How does a small binder hold on to a surface that is mostly greasy and aromatic, yet is broken up by small residues and a few polar or charged ones? That is the problem posed by this site on a bacterial rhodanese domain-containing protein.

Target sequence: MIGGMKAWHAAGFSTERIGQMSVHELNERKSSLQVLDVRSPGEWKKGHVPGARHVYVPELGKRIGELDRNKQTAVYCGSGYRASIATSILKPQGFKELWNIPGSWEAWKKAKLPVEGADSE

Starting binder, a minibinder of 69 residues: QLDLEEYPYIIVLEIEDENGEIEYKVGFFKEKLDLDDVKKLAKEFVKKNGIKPSQLKGAIYNKLKDYFQ

Structure prediction before any mutation:
Amino acid sequence: MIGGMKAWHAAGFSTERIGQMSVHELNERKSSLQVLDVRSPGEWKKGHVPGARHVYVPELGKRIGELDRNKQTAVYCGSGYRASIATSILKPQGFKELWNIPGSWEAWKKAKLPVEGADSE
Amino acid sequence: QLDLEEYPYIIVLEIEDENGEIEYKVGFFKEKLDLDDVKKLAKEFVKKNGIKPSQLKGAIYNKLKDYFQ
């Protein structure tokens, strides 16, 4: 009887692979993708990828309906951890193509790629 | 369909690929896990998936909202 075991068997680890897309490829393709920023509101306000949609990871489950499951979706955070959690939430929800961005926002900034939403100085 | 209020406990595994890059694998759990549970689950995952123990660089366990503090 499975019911007597810890519930950790019910969800477990996903074995599905998520595609990897560099910040440079993201910059070339961003206008044709659903780009999801899963960082905190404070991080978002300091600048983000042009055209990105903001959904903070803890809110993602409640706000999944705002996203188009059939669009190719690139997910980024600050350094990678939060984006990995986000893609693991999205994949079982029927998102057809998910992309992780190695280095996430840190890599974007290091590459000096365009920024939207930052206050100009 | 994953319900994060029902499965709020998370393990993130850091797996080194053949190029030396870290790949993250995420597991969602209903109940609080102790350290031995986390170690056992991580070892079972790598063994089941043909991952060498040396490729497992870390296992991070927390409740979902604590990841974002």
């Amino acid at each position: 009887m499975i019911g007597g075991m810890k519930a950790w068997h019910a969800a477990g680890f996903s074995t599905e692979r998520i595609g990897q897309m560099s910040v440079h490829e993201l910059n070339e393709r961003k206008s044709s993708l659903q780009v999801l920023d899963v960082r905190s509101p404070g991080e978002w306000k300091k600048g983000h990828v042009p055209g990105a949609r903001h959904v903070y990871v803890p809110e993602l489950g409640k706000r999944i309906g705002e996203l188009d499951r059939n669009k190719q979706t690139a997910v980024y955070c600050g350094s990678g951890y939060r984006a990995s959690i986000a893609t693991s939430i999205l994949k079982p929800q029927g998102f057809k193509e998910l992309w992780n961005i190695p280095g996430s926002w840190e890599a974007w900034k290091k590459a000096k790629l365009p920024v939207e939403g930052a206050d100009s100085e | 369909q994953l319900d994060l209020e029902e499965y709020p406990y998370i393990i993130v595994l850091e797996i080194e690929d053949e190029n030396g890059e870290i790949e993250y694998k995420v597991g969602f759990f209903k109940e609080k896990l102790d350290l031995d549970d986390v170690k056992k689950l991580a070892k079972e995952f790598v063994k089941k998936n043909g991952i060498k123990p040396s490729q497992l660089k870390g296992a991070i366990y927390n409740k979902l909202k604590d990841y974002f503090q």

The target's helices offer V57, P58, I85 and I89 as greasy surface, Y81 as an aromatic ring, and G61, S84 and S88 as small neighbours, with R82 adding charge. Its loops add W8, F13 and Y56, the small residues A10, A11 and G12, and the positive K6. Every structure here is a model, and computation alone decides whether a mutation is said to help, hurt or leave binding unchanged; nothing was measured. The starting binder has no reliably modelled position on the target. It serves as the first template, and a design replaces the template only when it is predicted to bind better.

Can I order a design with Q to Y at position 1, L to T at position 2, G to V at position 27 and I to M at position 60 without worrying about losing binding?

Prediction: No, binding likely drops, and the template stays. Positions 1 and 2 lie in the binder's leading loop, 27 in strand 2 and 60 in strand 3. Neither template nor variant is placed reliably, so there are no contacts to explain the drop. One possible factor is L to T at position 2, which gives up greasy surface, but the four mutations can't be separated.

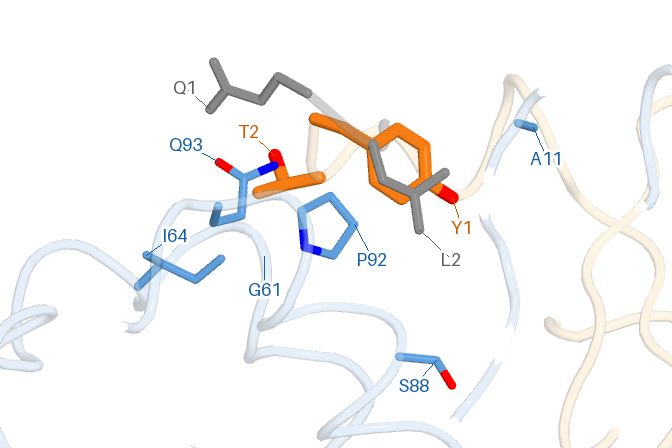
Q to Y at position 1 and L to T at position 2, with the old side chains in gray, the new ones in orange and target residues A11, G61, I64, S88, P92 and Q93 in blue. Each close-up shows one of several predicted models, with close polar atoms joined by dashes; the description keeps to bonds found in a majority of the models.

Does combining L to I at position 13, E to Y at position 14 and F to V at position 28 compromise binding relative to the template?

Prediction: Yes, it compromises it, so the template is unchanged. The first two positions are in strand 1 and the third is in strand 2. Again no dependable contacts exist before or after. F to V at position 28 removes an aromatic ring, which may matter on a greasy site, though either of the other mutations could equally be responsible.

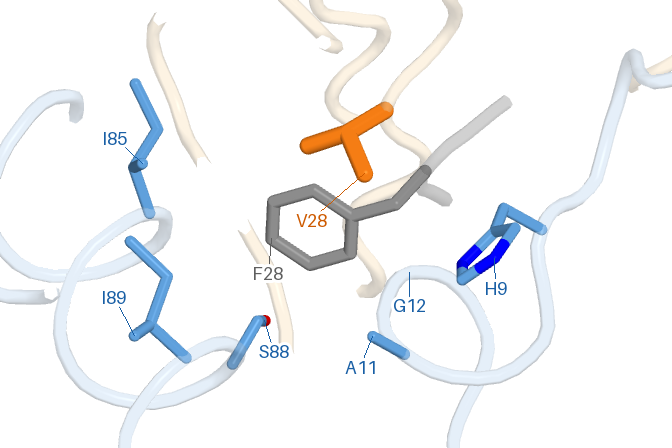
F to V at position 28, with target residues H9, A11, G12, I85, S88 and I89.

Determine whether the variant with F to Y at position 45 and I to M at position 60 retains, exceeds or falls short of the template's binding.

Prediction: It retains it, roughly, and the template stays. Position 45 is in helix 1 and position 60 in strand 3. Both swaps are modest: tyrosine keeps the ring and adds a hydroxyl, while methionine stays greasy. That may be why little changes, but with no reliable pose, two opposing effects could also be cancelling.

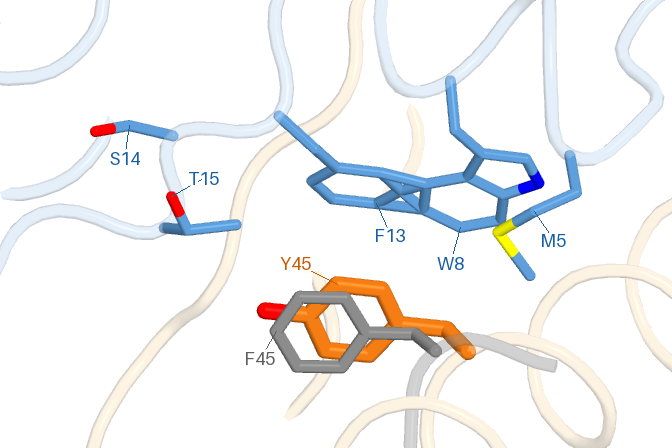
F to Y at position 45, with target residues M5, W8, F13, S14 and T15.

Kindly let me know what you would expect I to V at position 10, D to E at position 66 and Y to E at position 67 to do to the strength of binding, if anything.

Prediction: Probably strengthen it; all three mutations are carried forward. The binder now has a confidently modelled position. V10, in strand 1, rests against the target's I85, a natural match of greasy side chains. In the closing loop, E66 makes only light contact with Y56 and P58, and E67 has no lasting contact. The template had no reliable contacts to compare, so the gain belongs to the set.

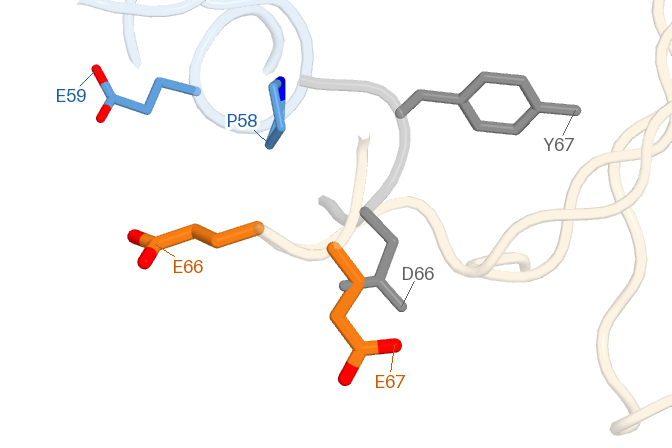
Y to E at position 67 and D to E at position 66, with target residues P58 and E59 and the old binder laid onto the new pose.

Does E to K at position 14 leave binding intact?

Prediction: Yes, and it improves it by a large margin. This single mutation in strand 1 joins the template. E14 had no steady contact with the target, whereas K14 lies against Y81. Lysine's positive charge probably suits an aromatic ring better than glutamate's negative one. Elsewhere, E67 gains a hydrogen bond and packing with Y56, while F68 gives up its contact with Y81.

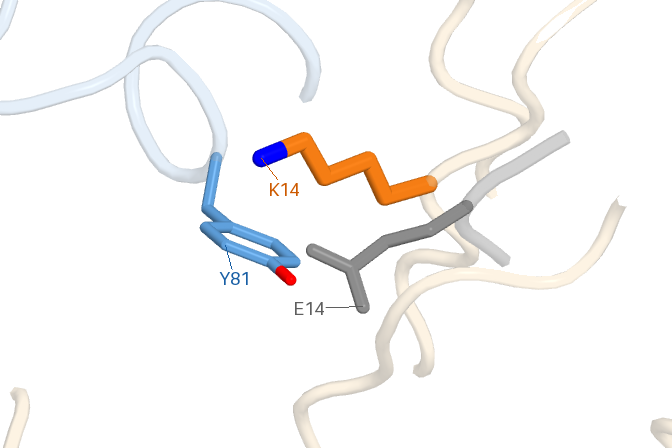
E to K at position 14, with target residue Y81.

In the computational model, does L to I at position 41 together with L to I at position 64 tighten or loosen the complex with the target?

Prediction: It tightens the complex, and both mutations are kept. In helix 1, L41 only grazed G4, M5 and W8; I41 sits firmly against W8 and F13. In the closing loop the trend reverses: L64 packed well on I89, but I64 makes only slight contact with V57, P58 and I89. F29 also loses A7. The firmer greasy contact at position 41 may outweigh these losses, though the pair was not tested apart.

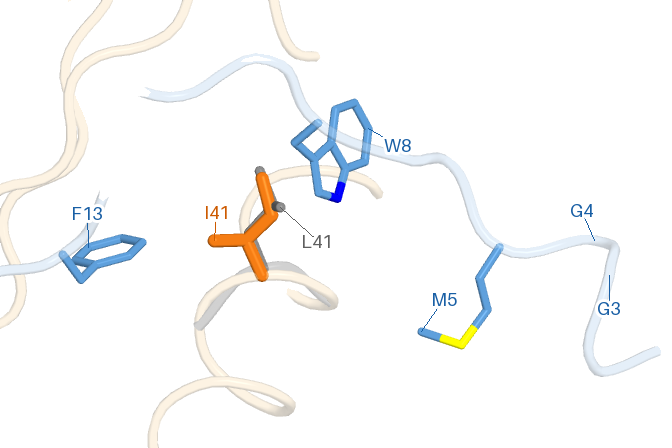
L to I at position 41, with target residues G3, G4, M5, W8 and F13.

Can I order K to V at position 25, E to K at position 44 and I to M at position 60 without worrying about losing binding?

Prediction: No, binding likely drops, and steeply; the template stays. In the template, K25 in strand 2 lightly meets F13 and T15, E44 in helix 1 packs against M5, and I60 in strand 3 packs against Y81. The variant has no reliable pose, so all three contacts go unconfirmed. The first two mutations both change charge, which may upset the fit, but the blame can't be divided.

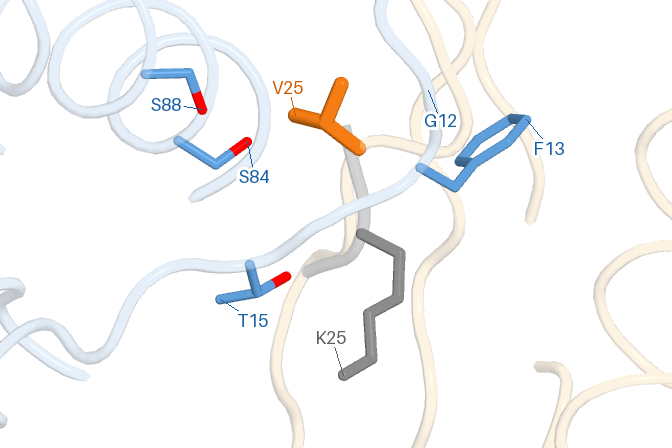
K to V at position 25, with target residues G12, F13, T15, S84 and S88 and the variant laid onto the earlier design's pose.

Does F to Y at position 45, alone, compromise binding relative to the template?

Prediction: Yes, it compromises it badly, and F45 stays. Yet the local picture hardly moves: phenylalanine and tyrosine both pack on the target's F13 from helix 1. The visible loss is elsewhere, where E67 no longer hydrogen-bonds to Y56. That may contribute, but the contacts don't show why one added hydroxyl should cost so much.

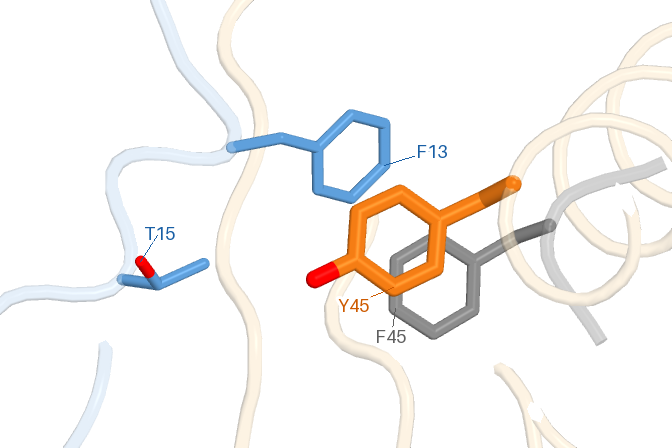
F to Y at position 45, with target residues F13 and T15.

Determine whether the variant with G to T at position 27 and A to V at position 59 retains, exceeds or falls short of the template's binding.

Prediction: It falls far short of it, and the template stays. T27, in strand 2, actually gains locally: its side chain hydrogen-bonds to the backbone of G12 and it packs on F13, where G27 only brushed both. V59, in strand 3, loses A59's light touch on Y81. New contacts also appear from Q1 to Q93, K25 to F13 and F28 to I85. Against these, Y24 loses its hydrogen bond to the backbone of S79, E67 loses its bond to Y56, and F29 leaves F13. The added bulk may disturb these established contacts.

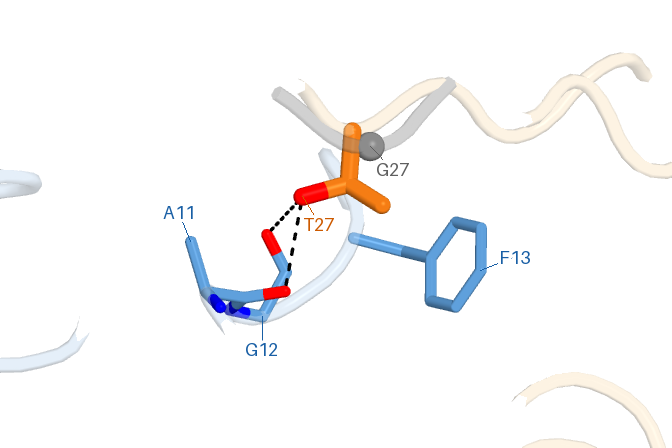
G to T at position 27, with target residues A11, G12 and F13.

Kindly let me know what you would expect V to L at position 12, F to H at position 28, K to R at position 30 and I to T at position 41 to do to the strength of binding, if anything.

Prediction: Probably weaken it greatly; none is adopted. In the template, V12 in strand 1 packs on Y81 and I85, F28 in strand 2 on S88 and I89, and I41 in helix 1 on W8 and F13. K30, in a loop, has no steady contact. The variant can't be placed reliably. Histidine and threonine are more polar than the residues they replace, a likely handicap on greasy surface, but no single mutation is isolated.

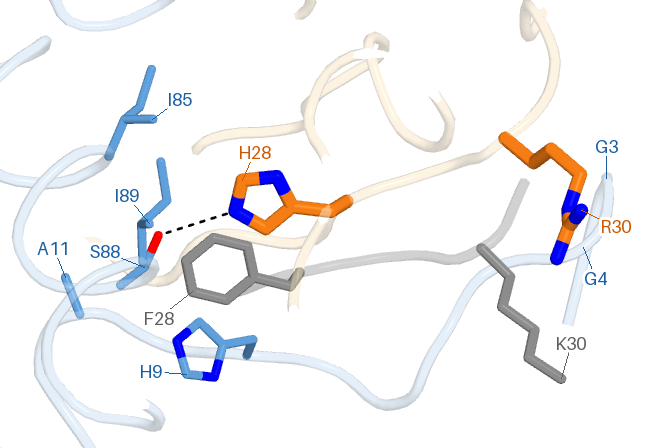
F to H at position 28 and K to R at position 30, with target residues G3, G4, H9, A11, I85, S88 and I89.

Does the set V to M at position 12, I to H at position 41 and E to D at position 67 leave binding intact?

Prediction: No, it impairs binding severely, and the template stands. It touches three working contacts: V12 with Y81 and I85, I41 with W8 and F13, and E67, which both packs on and hydrogen-bonds to Y56. None can be confirmed in the variant, which lacks a reliable pose. Aspartate is shorter than glutamate and may not reach Y56 as well, while histidine brings polarity to a greasy contact; their shares are unknown.

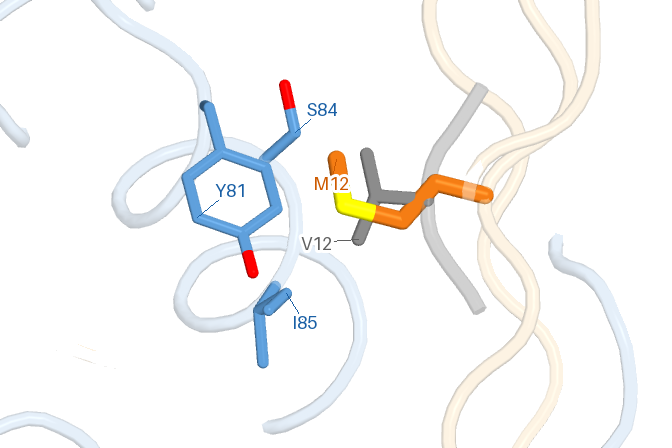
V to M at position 12, with target residues Y81, S84 and I85.

In the computational model, does the set L to K at position 35, K to R at position 43, F to Y at position 45 and I to M at position 60 tighten or loosen the complex with the target?

Prediction: It tightens the complex, and all four mutations enter the template. The contacts barely explain it. Positions 35 and 43, in helix 1, have no steady target contact before or after. Y45 stays on F13, as F45 did, and M60 stays on Y81, as I60 did. The one gain is K25 packing on F13, which may help. F to Y at position 45 was predicted to be costly alone, so its effect appears to depend on its companions.

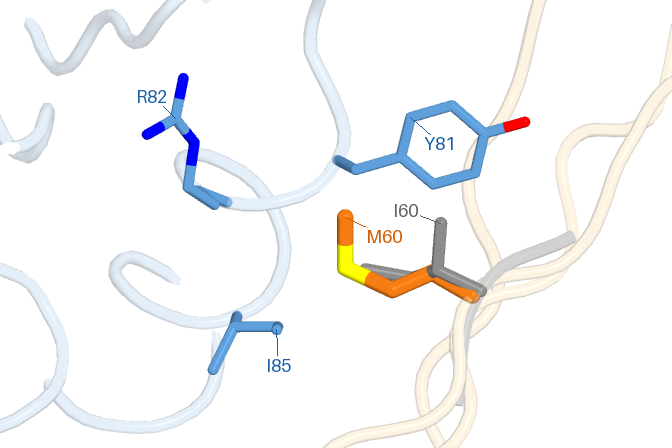
I to M at position 60, with target residues Y81, R82 and I85.

Can I order D to N at position 37 without worrying about losing binding?

Prediction: Yes, binding should hold roughly steady, though with no gain the template keeps D37. In helix 1, D37 packs on K6 and forms a salt bridge with it. Asparagine has no charge, and the contact disappears. I11 picks up packing on W8, which may offset the loss.

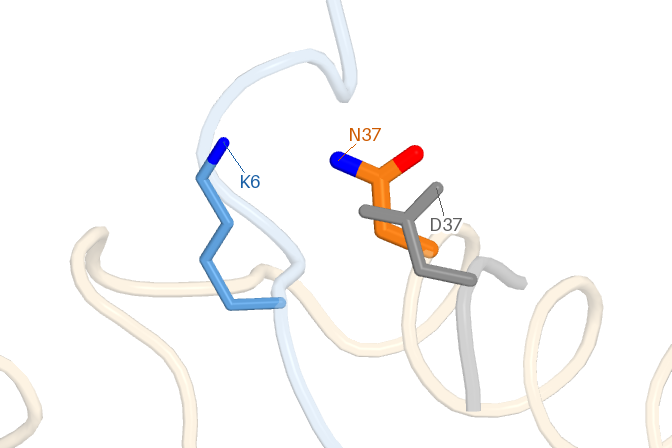
D to N at position 37, with target residue K6.

Does combining K to V at position 25, E to K at position 44 and V to L at position 46 compromise binding relative to the template?

Prediction: Yes, it compromises it heavily, and the template stays. V25 leaves F13 for A10, S84, I85 and S88, while positions 44 and 46 in helix 1 have no steady contact either way. The whole binder shifts. E5 gains a salt bridge with K62, I22 meets Q20 and E23 meets G80, but Y24 loses its hydrogen bond to the backbone of S79 and its packing on G80 and Y81. Losing that tyrosine anchor probably outweighs the new contacts.

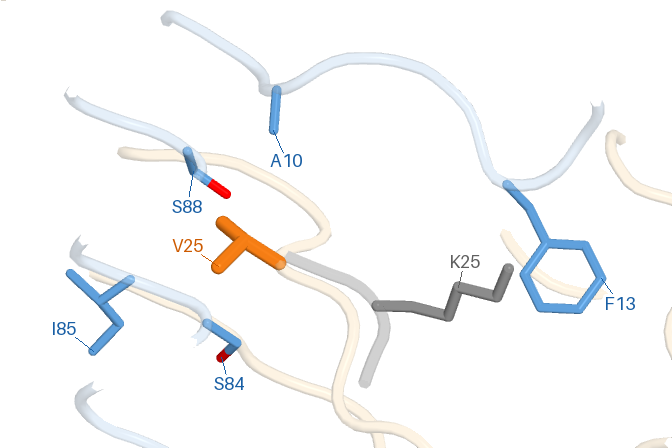
K to V at position 25, with target residues A10, F13, S84, I85 and S88.

Determine whether the variant with K to V at position 25 and D to E at position 37 retains, exceeds or falls short of the template's binding.

Prediction: It falls far short of it, so neither mutation is kept. V25 again swaps F13 for A10, S84 and I85, and the binder shifts. E37 keeps the negative charge but loses K6. Y7 gains W8, and I22 gains Q20 and P102, yet Y24 again loses S79, G80 and Y81. Since losing the K6 contact through D to N at position 37 cost little, the valine at position 25 is the likelier culprit, though it was never tested alone.

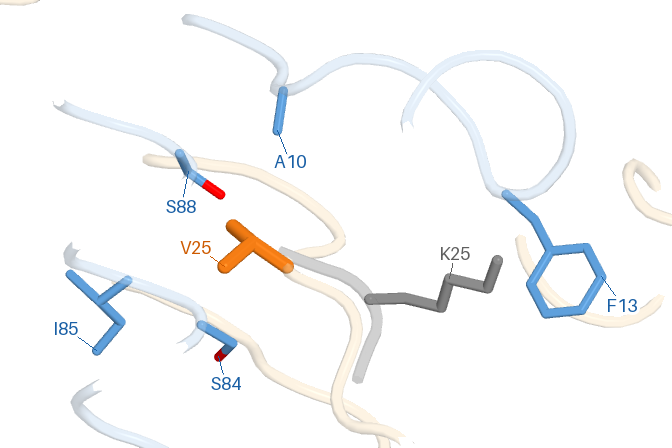
K to V at position 25, with target residues A10, F13, S84, I85 and S88.

Kindly let me know what you would expect I to L at position 11 to do to the strength of binding, if anything.

Prediction: Probably nothing much, and the template keeps I11. This strand 1 residue has no steady target contact, and L11 only skims F13. Isoleucine and leucine are alike in size and greasiness, so a near-tie is unsurprising.

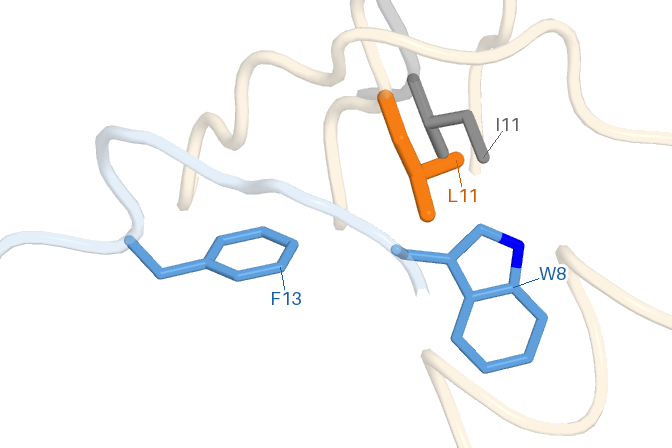
I to L at position 11, with target residues W8 and F13.

Which design comes out best overall?

Prediction: The template that gained K35, R43, Y45 and M60, which also carries V10, K14, I41, I64, E66 and E67. It is expected to bind far better than the starting binder.

Best design: QLDLEEYPYVIVLKIEDENGEIEYKVGFFKEKLDKDDVKKIAREYVKKNGIKPSQLKGAMYNKIKEEFQ

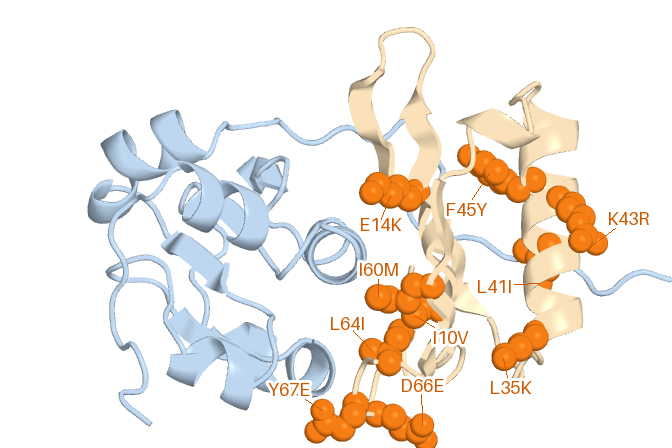
The whole final complex, with the target in pale blue, the binder in pale orange and the side chains that differ from the start as orange spheres.

What does this target want from a binder?

Prediction: The models favor greasy side chains at positions 10, 12, 26, 28 and 41, facing I85, Y81, S88, I89 and W8. Polar replacements at 28 and 41 appear only in losing designs, though always in company. Y24 looks like an anchor through S79, G80 and Y81, and designs that lose its hydrogen bond fare much worse.

Charge is favored in particular places. Lysine at position 14, beside Y81, has the clearest support, because it was tested alone. Glutamate at position 67 suits Y56. Lysine at position 25 is best left in place, since every design with valine there does far worse. D37 bridges K6 but seems dispensable.

Small G27 also looks worth keeping: both bulkier replacements sit in losing designs, again with other mutations. Position 60 accepts isoleucine or methionine against Y81, and position 45 wants an aromatic ring near F13, with the choice between phenylalanine and tyrosine depending on the rest of the binder. Above all, the predictions advise against trading established contacts for new local ones.